# Minibinder design review: a KilA-N domain protein

The target was the KilA-N DNA-binding domain-containing protein from Mucilaginibacter.

Target sequence: MSGQDQQPLNQVYWLRGQKVMIDEDVAALFQINLGVLRRAVSRNKRRFPPDFLFTPTSEEWLQLERQAGSSLRIGGGQIPLVFTEAGLLMASGVIKSDVAVKISIEIINGFFQIAKNINR

Starting binder and first template: SITPEEAKEKFLNKFKKMMRAGAEETGDPDDIKFSEKFLDLVEKNADKLPSLAENVIKKYEAQ

Structure prediction before any mutation:
């Protein structure tokens, strides 16, 4: 089986009773470097209130590692930023590229279609 | 407790406020124009935002 189809399953975690993604995975989703993503957020802080983007606490970091089934600490040395679904949608709106526009449409259709399928 | 429709409206109002405030802060006409086009896309697809509405409901009820 060729591995060209992407399935965004195991990269969505649960924190604070909601779906979240860590910044490394968001950068991969948008096909940009993590530094580019963090810079875009830093230049647009007004668009990312705490309900959109937050730094996990130490306990929340452990919860993320438990859900990942592996250590996230080994990969970084720095605690990642965590995007909620609202934050992910906002991020797609501040990254001005053709890839980001296509991703925003897929976020709307893919993320929320999965949620709708649970109710059907 | 609020209805899913009320939760959706609260989310959309906050999202629009944050997007526009950020664009106004940059003062970049291209950013302002892009931001308005993006908000139009979000509103046209608002029926596909049930999980975001659910998160708003949780936050509202926790207060």
């Amino acid at each position: 089986m060729s591995g060209q189809d992407q399935q965004p399953l195991n990269q969505v975690y649960w924190l604070r009773g909601q779906k979240v993604m860590i910044d490394e995975d968001v950068a991969a989703l948008f096909q940009i470097n993590l530094g580019v993503l963090r810079r875009a957020v830093s230049r647009n802080k007004r668009r990312f209130p705490p309900d959109f983007l937050f730094t996990p606490t130490s306990e929340e970091w452990l919860q993320l590692e438990r859900q990942a089934g592996s250590s996230l600490r080994i990969g970084g040395g720095q605690i990642p930023l965590v995007f909620t679904e609202a934050g992910l949608l906002m991020a797609s709106g501040v990254i001005k590229s053709d890839v980001a526009v296509k991703i925003s449409i897929e976020i709307i259709n893919g993320f929320f279609q999965i949620a709708k399928n649970i109710n059907r | 407790s609020i209805t899913p429709e009320e939760a959706k409206e609260k989310f959309l109002n906050k999202f629009k406020k944050m997007m526009r405030a950020g664009a106004e802060e940059t003062g970049d006409p291209d950013d302002i124009k892009f931001s308005e086009k993006f908000l139009d896309l979000v509103e046209k697809n608002a029926d596909k935002l049930p999980s975001l509405a659910e998160n708003v409901i949780k936050k509202y009820e926790a207060q």

Every structure and binding effect described here was predicted by computation, not measured.

## 1. M19R/D47Y

With M19R/D47Y, the binder was predicted to grip the target far worse. In helix 1, M19 had nestled against target R47, M90 and G93 and made a backbone hydrogen bond to R47, while binder D47 in helix 2 had no lasting contact. The design could not be placed reliably, perhaps because arginine brought charge into a snug, largely nonpolar site.

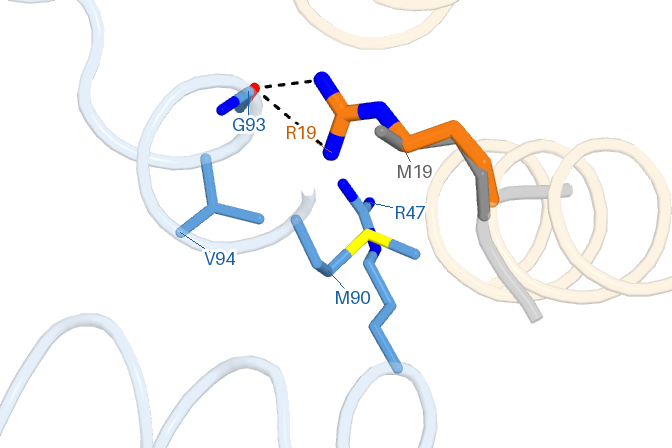
M19R near target R47, M90 and G93, with the old side chain gray, the new one orange and target residues blue. Only one of the repeated predictions is pictured each time, with dashes for its possible hydrogen bonds; the text follows the consensus of the predictions, so the two can differ.

## 2. E25N/D31Y

The thing to know about E25N/D31Y is that it greatly weakened the predicted interaction. Binder E25 had rested on target R46, and D31 in helix 2 had formed salt bridges with target R47 and K96. No convincing complex emerged, plausibly because two acids facing a basic patch were removed.

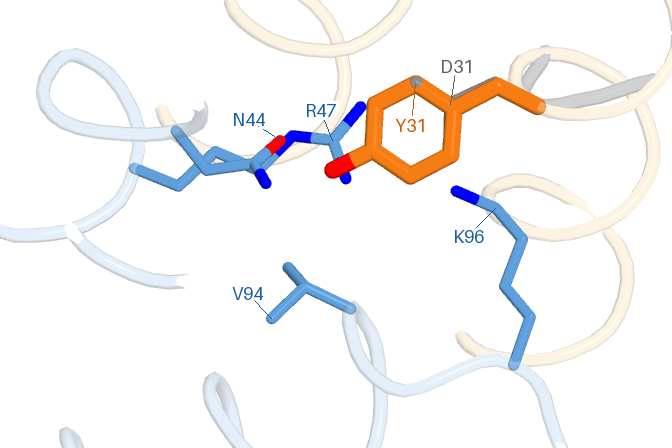
D31Y overlaid on the template's pose, near target R47 and K96.

## 3. F11Y

For the F11Y design, the computed strength of binding shrank. F11 in helix 1 had touched target A86 and L89; tyrosine kept only A86, and the binder shifted. The added hydroxyl probably suited this nonpolar patch poorly.

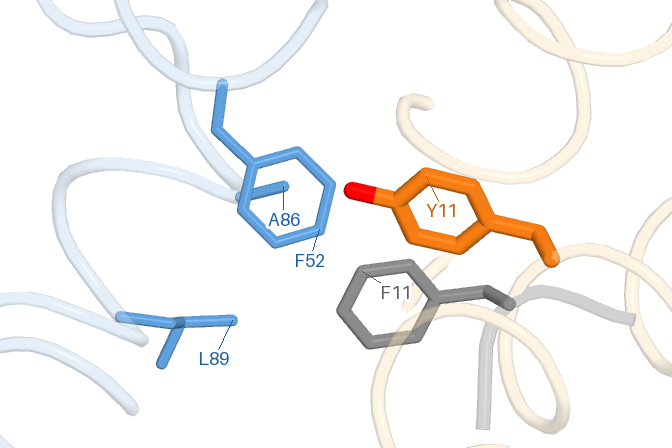
F11Y beside target F52, A86 and L89.

## 4. I32K

With I32K, the modelled binder gripped the target better, and it became the template. Neither side chain at this helix 2 position held a steady contact. The benefit may have been indirect, since the binder shifted, bringing its L41 against target I105 and its L49 against target I108.

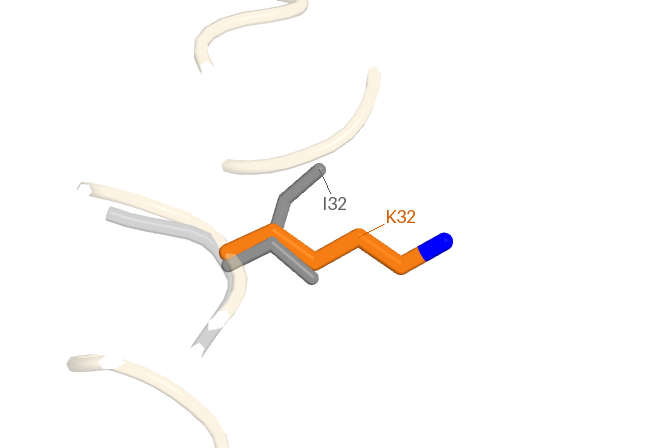
I32K, with no target residue close enough to draw.

## 5. D31N/L52F

D31N/L52F, both in helix 2, sharply weakened the predicted interaction and left no dependable binding arrangement. Binder L52 had lacked a regular partner, whereas D31 had paired with target R47 and K96. Asparagine preserves aspartate's size but not its charge, so lost salt bridges were a likely cause, though neither substitution was tested alone.

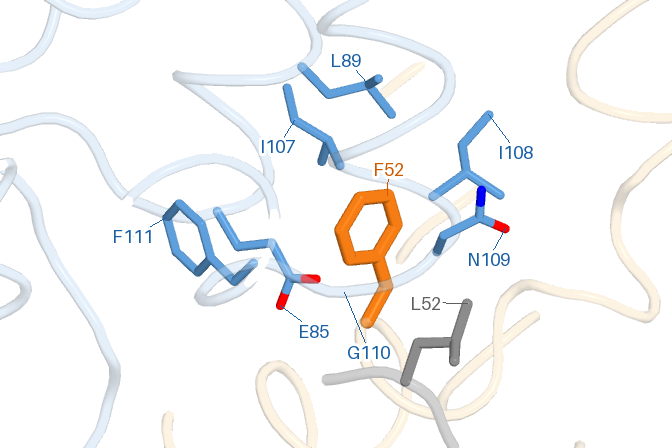
L52F overlaid on the template's pose, near target E85, L89 and I108.

## 6. E25D

For the E25D design, the predicted strength of binding stayed about the same, and the template was kept. The shorter acid in helix 1 still lay against target R46 and added a salt bridge to it as the binder moved. Competition from water may have left that ion pair worth little.

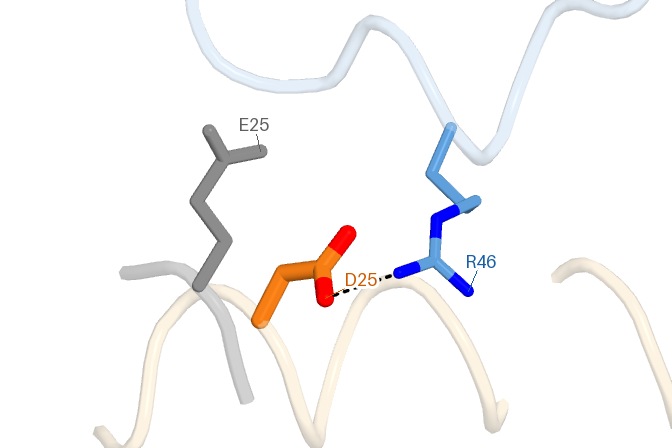
E25D beside target R46.

## 7. F15I/M19R

With F15I/M19R, the binder was expected to grip the target worse. F15 in helix 1 had sat against target F52, L89 and M90, but the design docked differently, with I15 on target I108. Binder R19 left methionine's partners R47 and M90, lay against target G93 and V101, and hydrogen-bonded to target S104 and the backbone of S92 and G93. These contacts apparently could not replace the original hydrophobic packing.

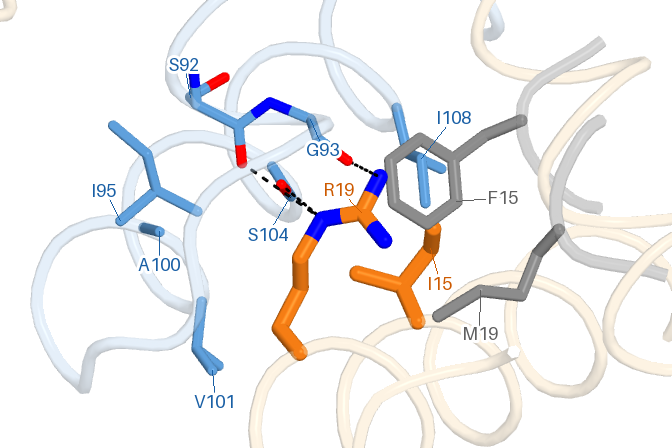
F15I/M19R with the old binder overlaid on the new pose, near target S92, G93, V101, S104 and I108.

## 8. M18R/E61N

The main point about M18R/E61N is that it strengthened the computed interaction, and both substitutions were carried forward. R18 in helix 1 retained methionine's contacts with target R47 and P49 and added a hydrogen bond to the backbone of target R46. Binder position 61 had no steady partner either way, making R18 the likelier, though unproven, contributor. Elsewhere, binder L52 gained target A86, while binder K14 and L41 lost target F52 and I105, respectively.

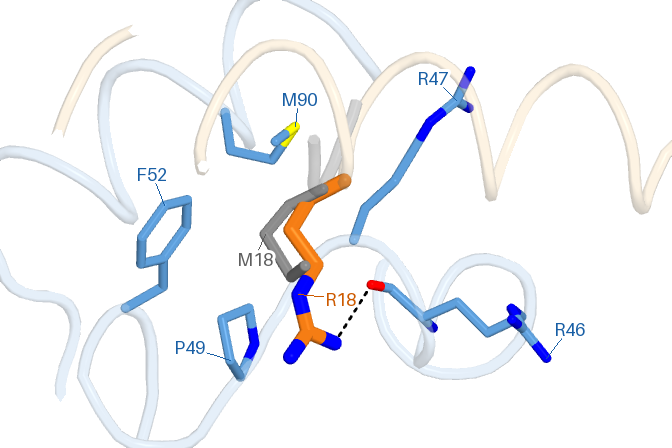
M18R beside target R46, R47 and P49.

## 9. L52P

For the L52P design, the predicted strength of binding fell steeply. Binder L52 had leaned on target E85 and A86, and proline held neither. The hydrogen bond from binder S51 to target E85 and the salt bridge from binder K59 to target D51 also disappeared, suggesting that proline distorted helix 2.

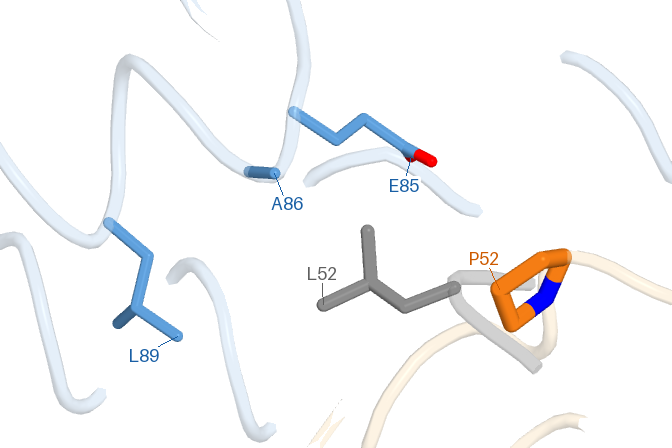
L52P beside target E85, A86 and L89.

## 10. T26E

With T26E, the modelled binder gripped the target worse. T26 in helix 1 had made no persistent contact, whereas glutamate formed a salt bridge with target R43. The contacts did not explain the decline.

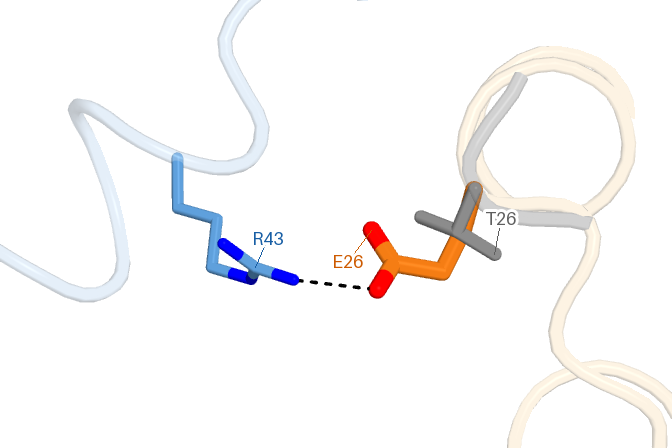
T26E beside target R43.

## 11. K17E/F34Y

K17E/F34Y weakened the predicted interaction. F34 in helix 2 had covered target G93 and K96, while tyrosine kept only K96. Position 17 in helix 1 had no steady contact before or after. Binder R18 also lost its hydrogen bond to target R46, and binder L52 lost target A86. This design could not show which substitution was responsible.

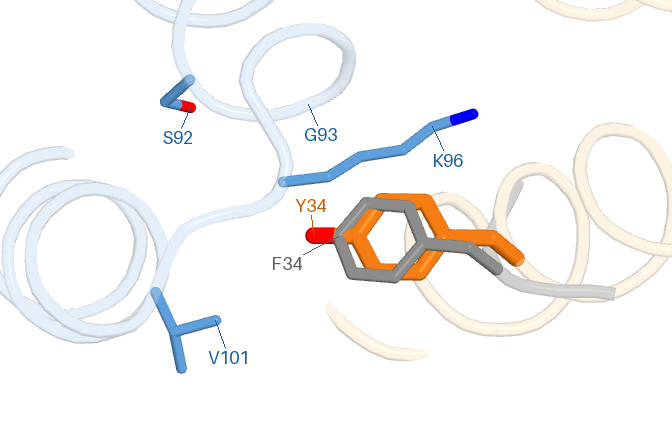
F34Y beside target S92, G93, K96 and V101.

## 12. F15L/L49F

For the F15L/L49F design, the computed strength of binding shrank greatly. Binder L15 kept target F52 and M90 but no longer reached L89. In helix 2, F49 held target I108 and added F112, and binder K14 regained target F52. The smaller side chain at 15 may have left a costly gap, although the bulk at 49 could also have hurt.

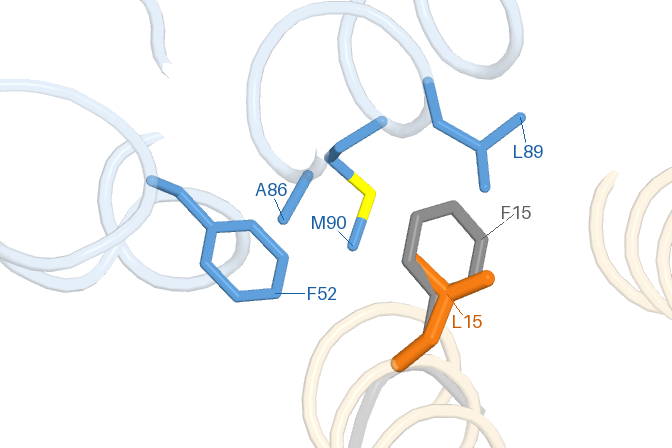
F15L beside target F52, L89 and M90.

## 13. F11G/L52E/K59F

With F11G/L52E/K59F, the binder was predicted to grip far worse and found no reliable placement. Binder F11 had touched target A86, L52 had met target E85 and A86, and K59 had paired with target D51. Removing a ring, setting an acid beside target E85 and deleting a salt bridge could each have contributed.

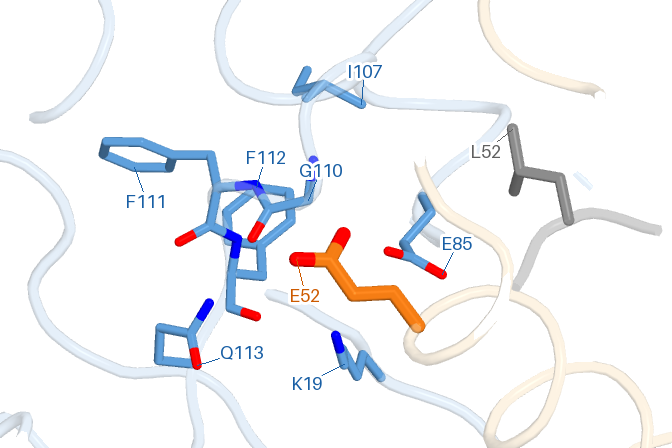
L52E overlaid on the template's pose, near target K19, E85 and F111.

## 14. K14S/K48E

The thing to know about K14S/K48E is that it severely weakened the modelled interaction. Serine in helix 1 lost K14's contact with target P49 and its salt bridge to target D51. In helix 2, K48 had lain along target I108, whereas glutamate only grazed N109. Binder R18 gained target F52 but lost its hydrogen bond to target R46. Either lysine may have mattered, through its charge or its long nonpolar stem.

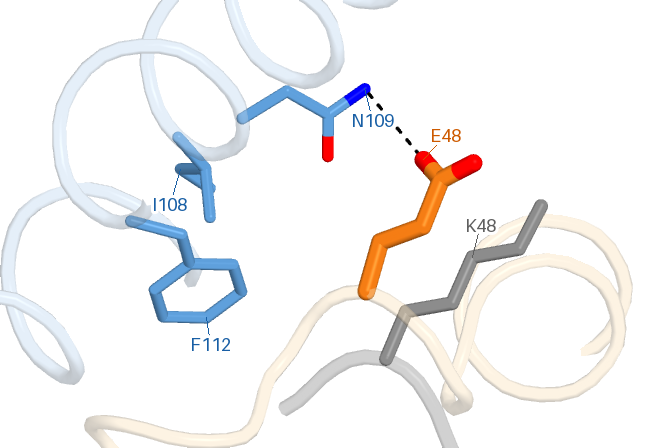
K48E beside target I108, N109 and F112.

## 15. G22A/D31Y/N55Y

For the G22A/D31Y/N55Y design, predicted binding strength dropped sharply, with no trustworthy complex. Binder G22 had only brushed target R47, as N55 had target Q18 and E85. Losing D31's salt bridges to target R47 and K96 was again a plausible cause, though crowding at the other positions remained possible.

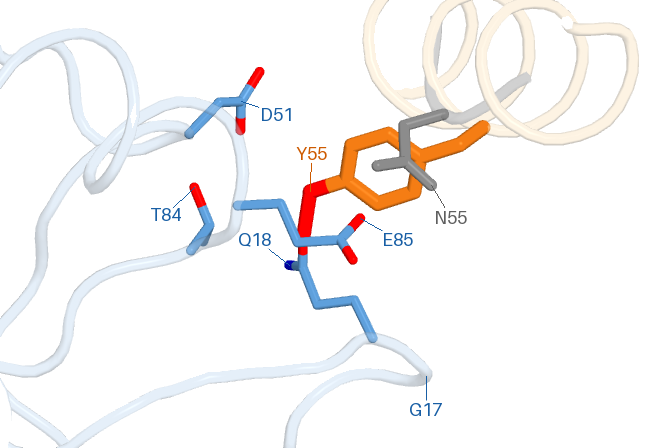
N55Y beside target Q18, D51 and E85.

## 16. P4L/L41F/P50N

With P4L/L41F/P50N, the binder was predicted to grip the target better, and all three substitutions entered the template. L41 in helix 2 had been touching target I108, and the larger phenylalanine spanned both I105 and I108. Binder positions 4 and 50 had no steady contacts in either form, but replacing their prolines might have helped the helices, so the ring could not take sole credit.

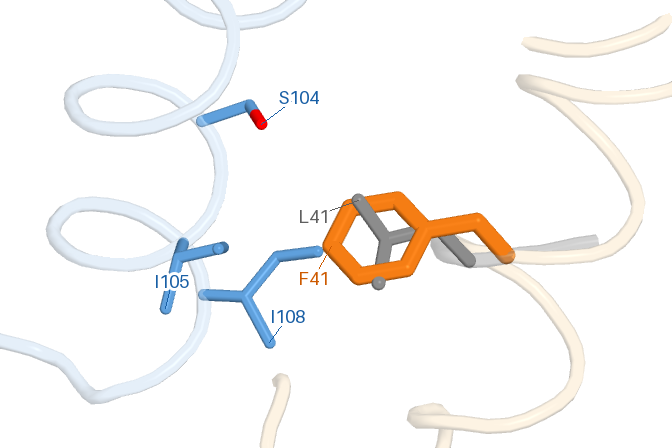
L41F beside target S104, I105 and I108.

## 17. G22W

G22W greatly weakened the computed interaction. This helix 1 glycine had skimmed target R46 and R47, and with tryptophan the binder could not be docked with confidence. There was probably too little room for so large a side chain.

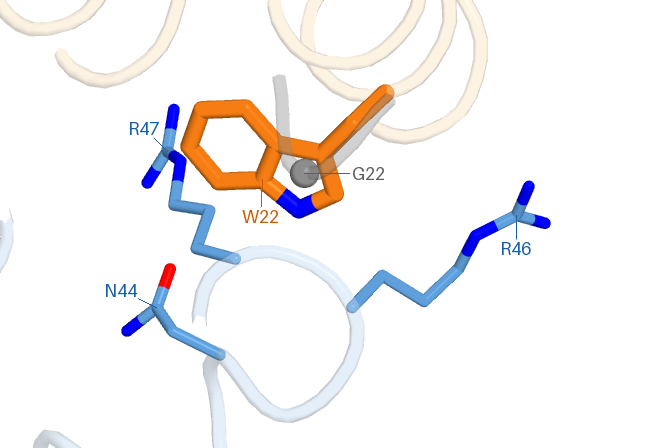
G22W overlaid on the template's pose, near target N44, R46 and R47.

## 18. F34Y

For the F34Y design, the predicted strength of binding grew, and it became the template. Tyrosine kept phenylalanine's contacts with target G93 and K96, so the contacts offered no clear reason. The decline in design 11 may therefore have reflected K17E or the different template.

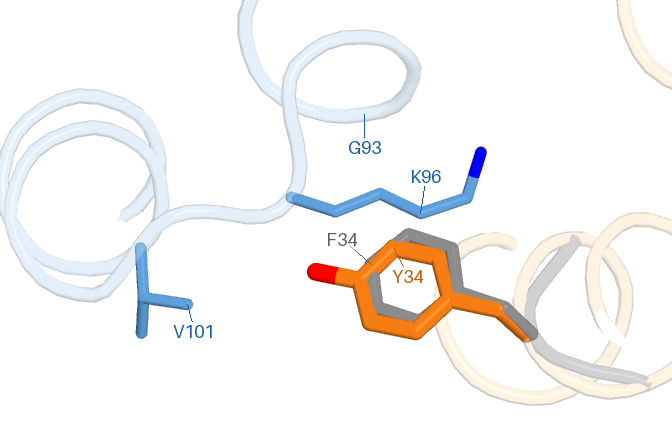
F34Y beside target G93, K96 and V101.

## 19. M19K

With M19K, the modelled binder gripped the target far worse. Methionine's fit against target R47, M90 and G93 gave way to no credible arrangement. This lone substitution supported the inference from both M19R designs that the site disfavors positive charge, perhaps because it would be buried beside target R47.

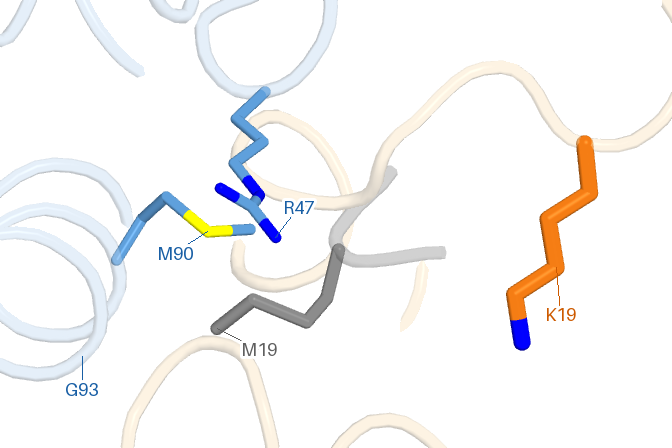
M19K overlaid on the template's pose, near target R47, M90 and G93.

## What this target wants from a binder

The best was design 18, carrying P4L/M18R/I32K/F34Y/L41F/P50N/E61N. It was predicted to bind far better than the starting binder, with a confidently modelled interface.

Final sequence: SITLEEAKEKFLNKFKKRMRAGAEETGDPDDKKYSEKFLDFVEKNADKLNSLAENVIKKYNAQ

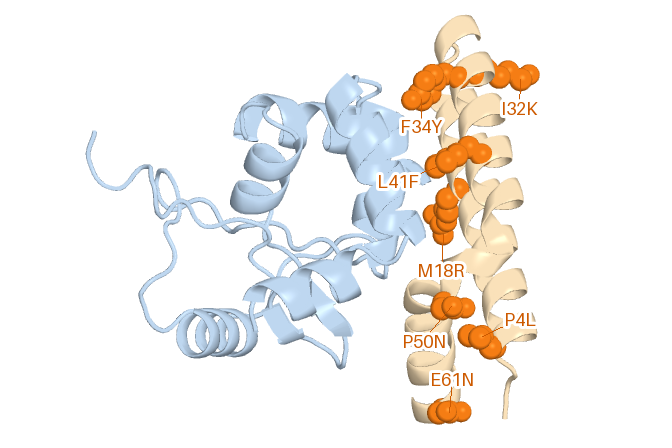
The final complex, with the target pale blue, the binder pale orange and side chains that differ from the start as orange spheres.

The predictions favored a hydrophobic center, with binder F11, F15 and M19 covering target F52, A86, L89, M90 and G93, alongside binder F38 and V42, which were never varied. Along helix 2, they favored tyrosine at 34 against target G93 and K96, and leucine at 52 against target E85 and A86. Phenylalanine at 41 appeared to suit target I105 and I108, though it was tested only in combination.

Around that center, they favored an acid at binder 31 for target R47 and K96, either acid at 25 for target R46, and arginine at 18 reaching the R46 backbone. The best design also kept lysines at 14 and 59 facing target D51 and at 48 along target I108. Most of this evidence came from combined substitutions. Lysine at 32 helped on its own, without a steady contact.

The predictions argued most directly against positive charge at binder 19, tyrosine at 11, a large side chain at 22, glutamate at 26 and proline at 52. Every design that replaced binder F15 or D31 also fared worse, and adding a peripheral salt bridge was not enough to improve predicted binding.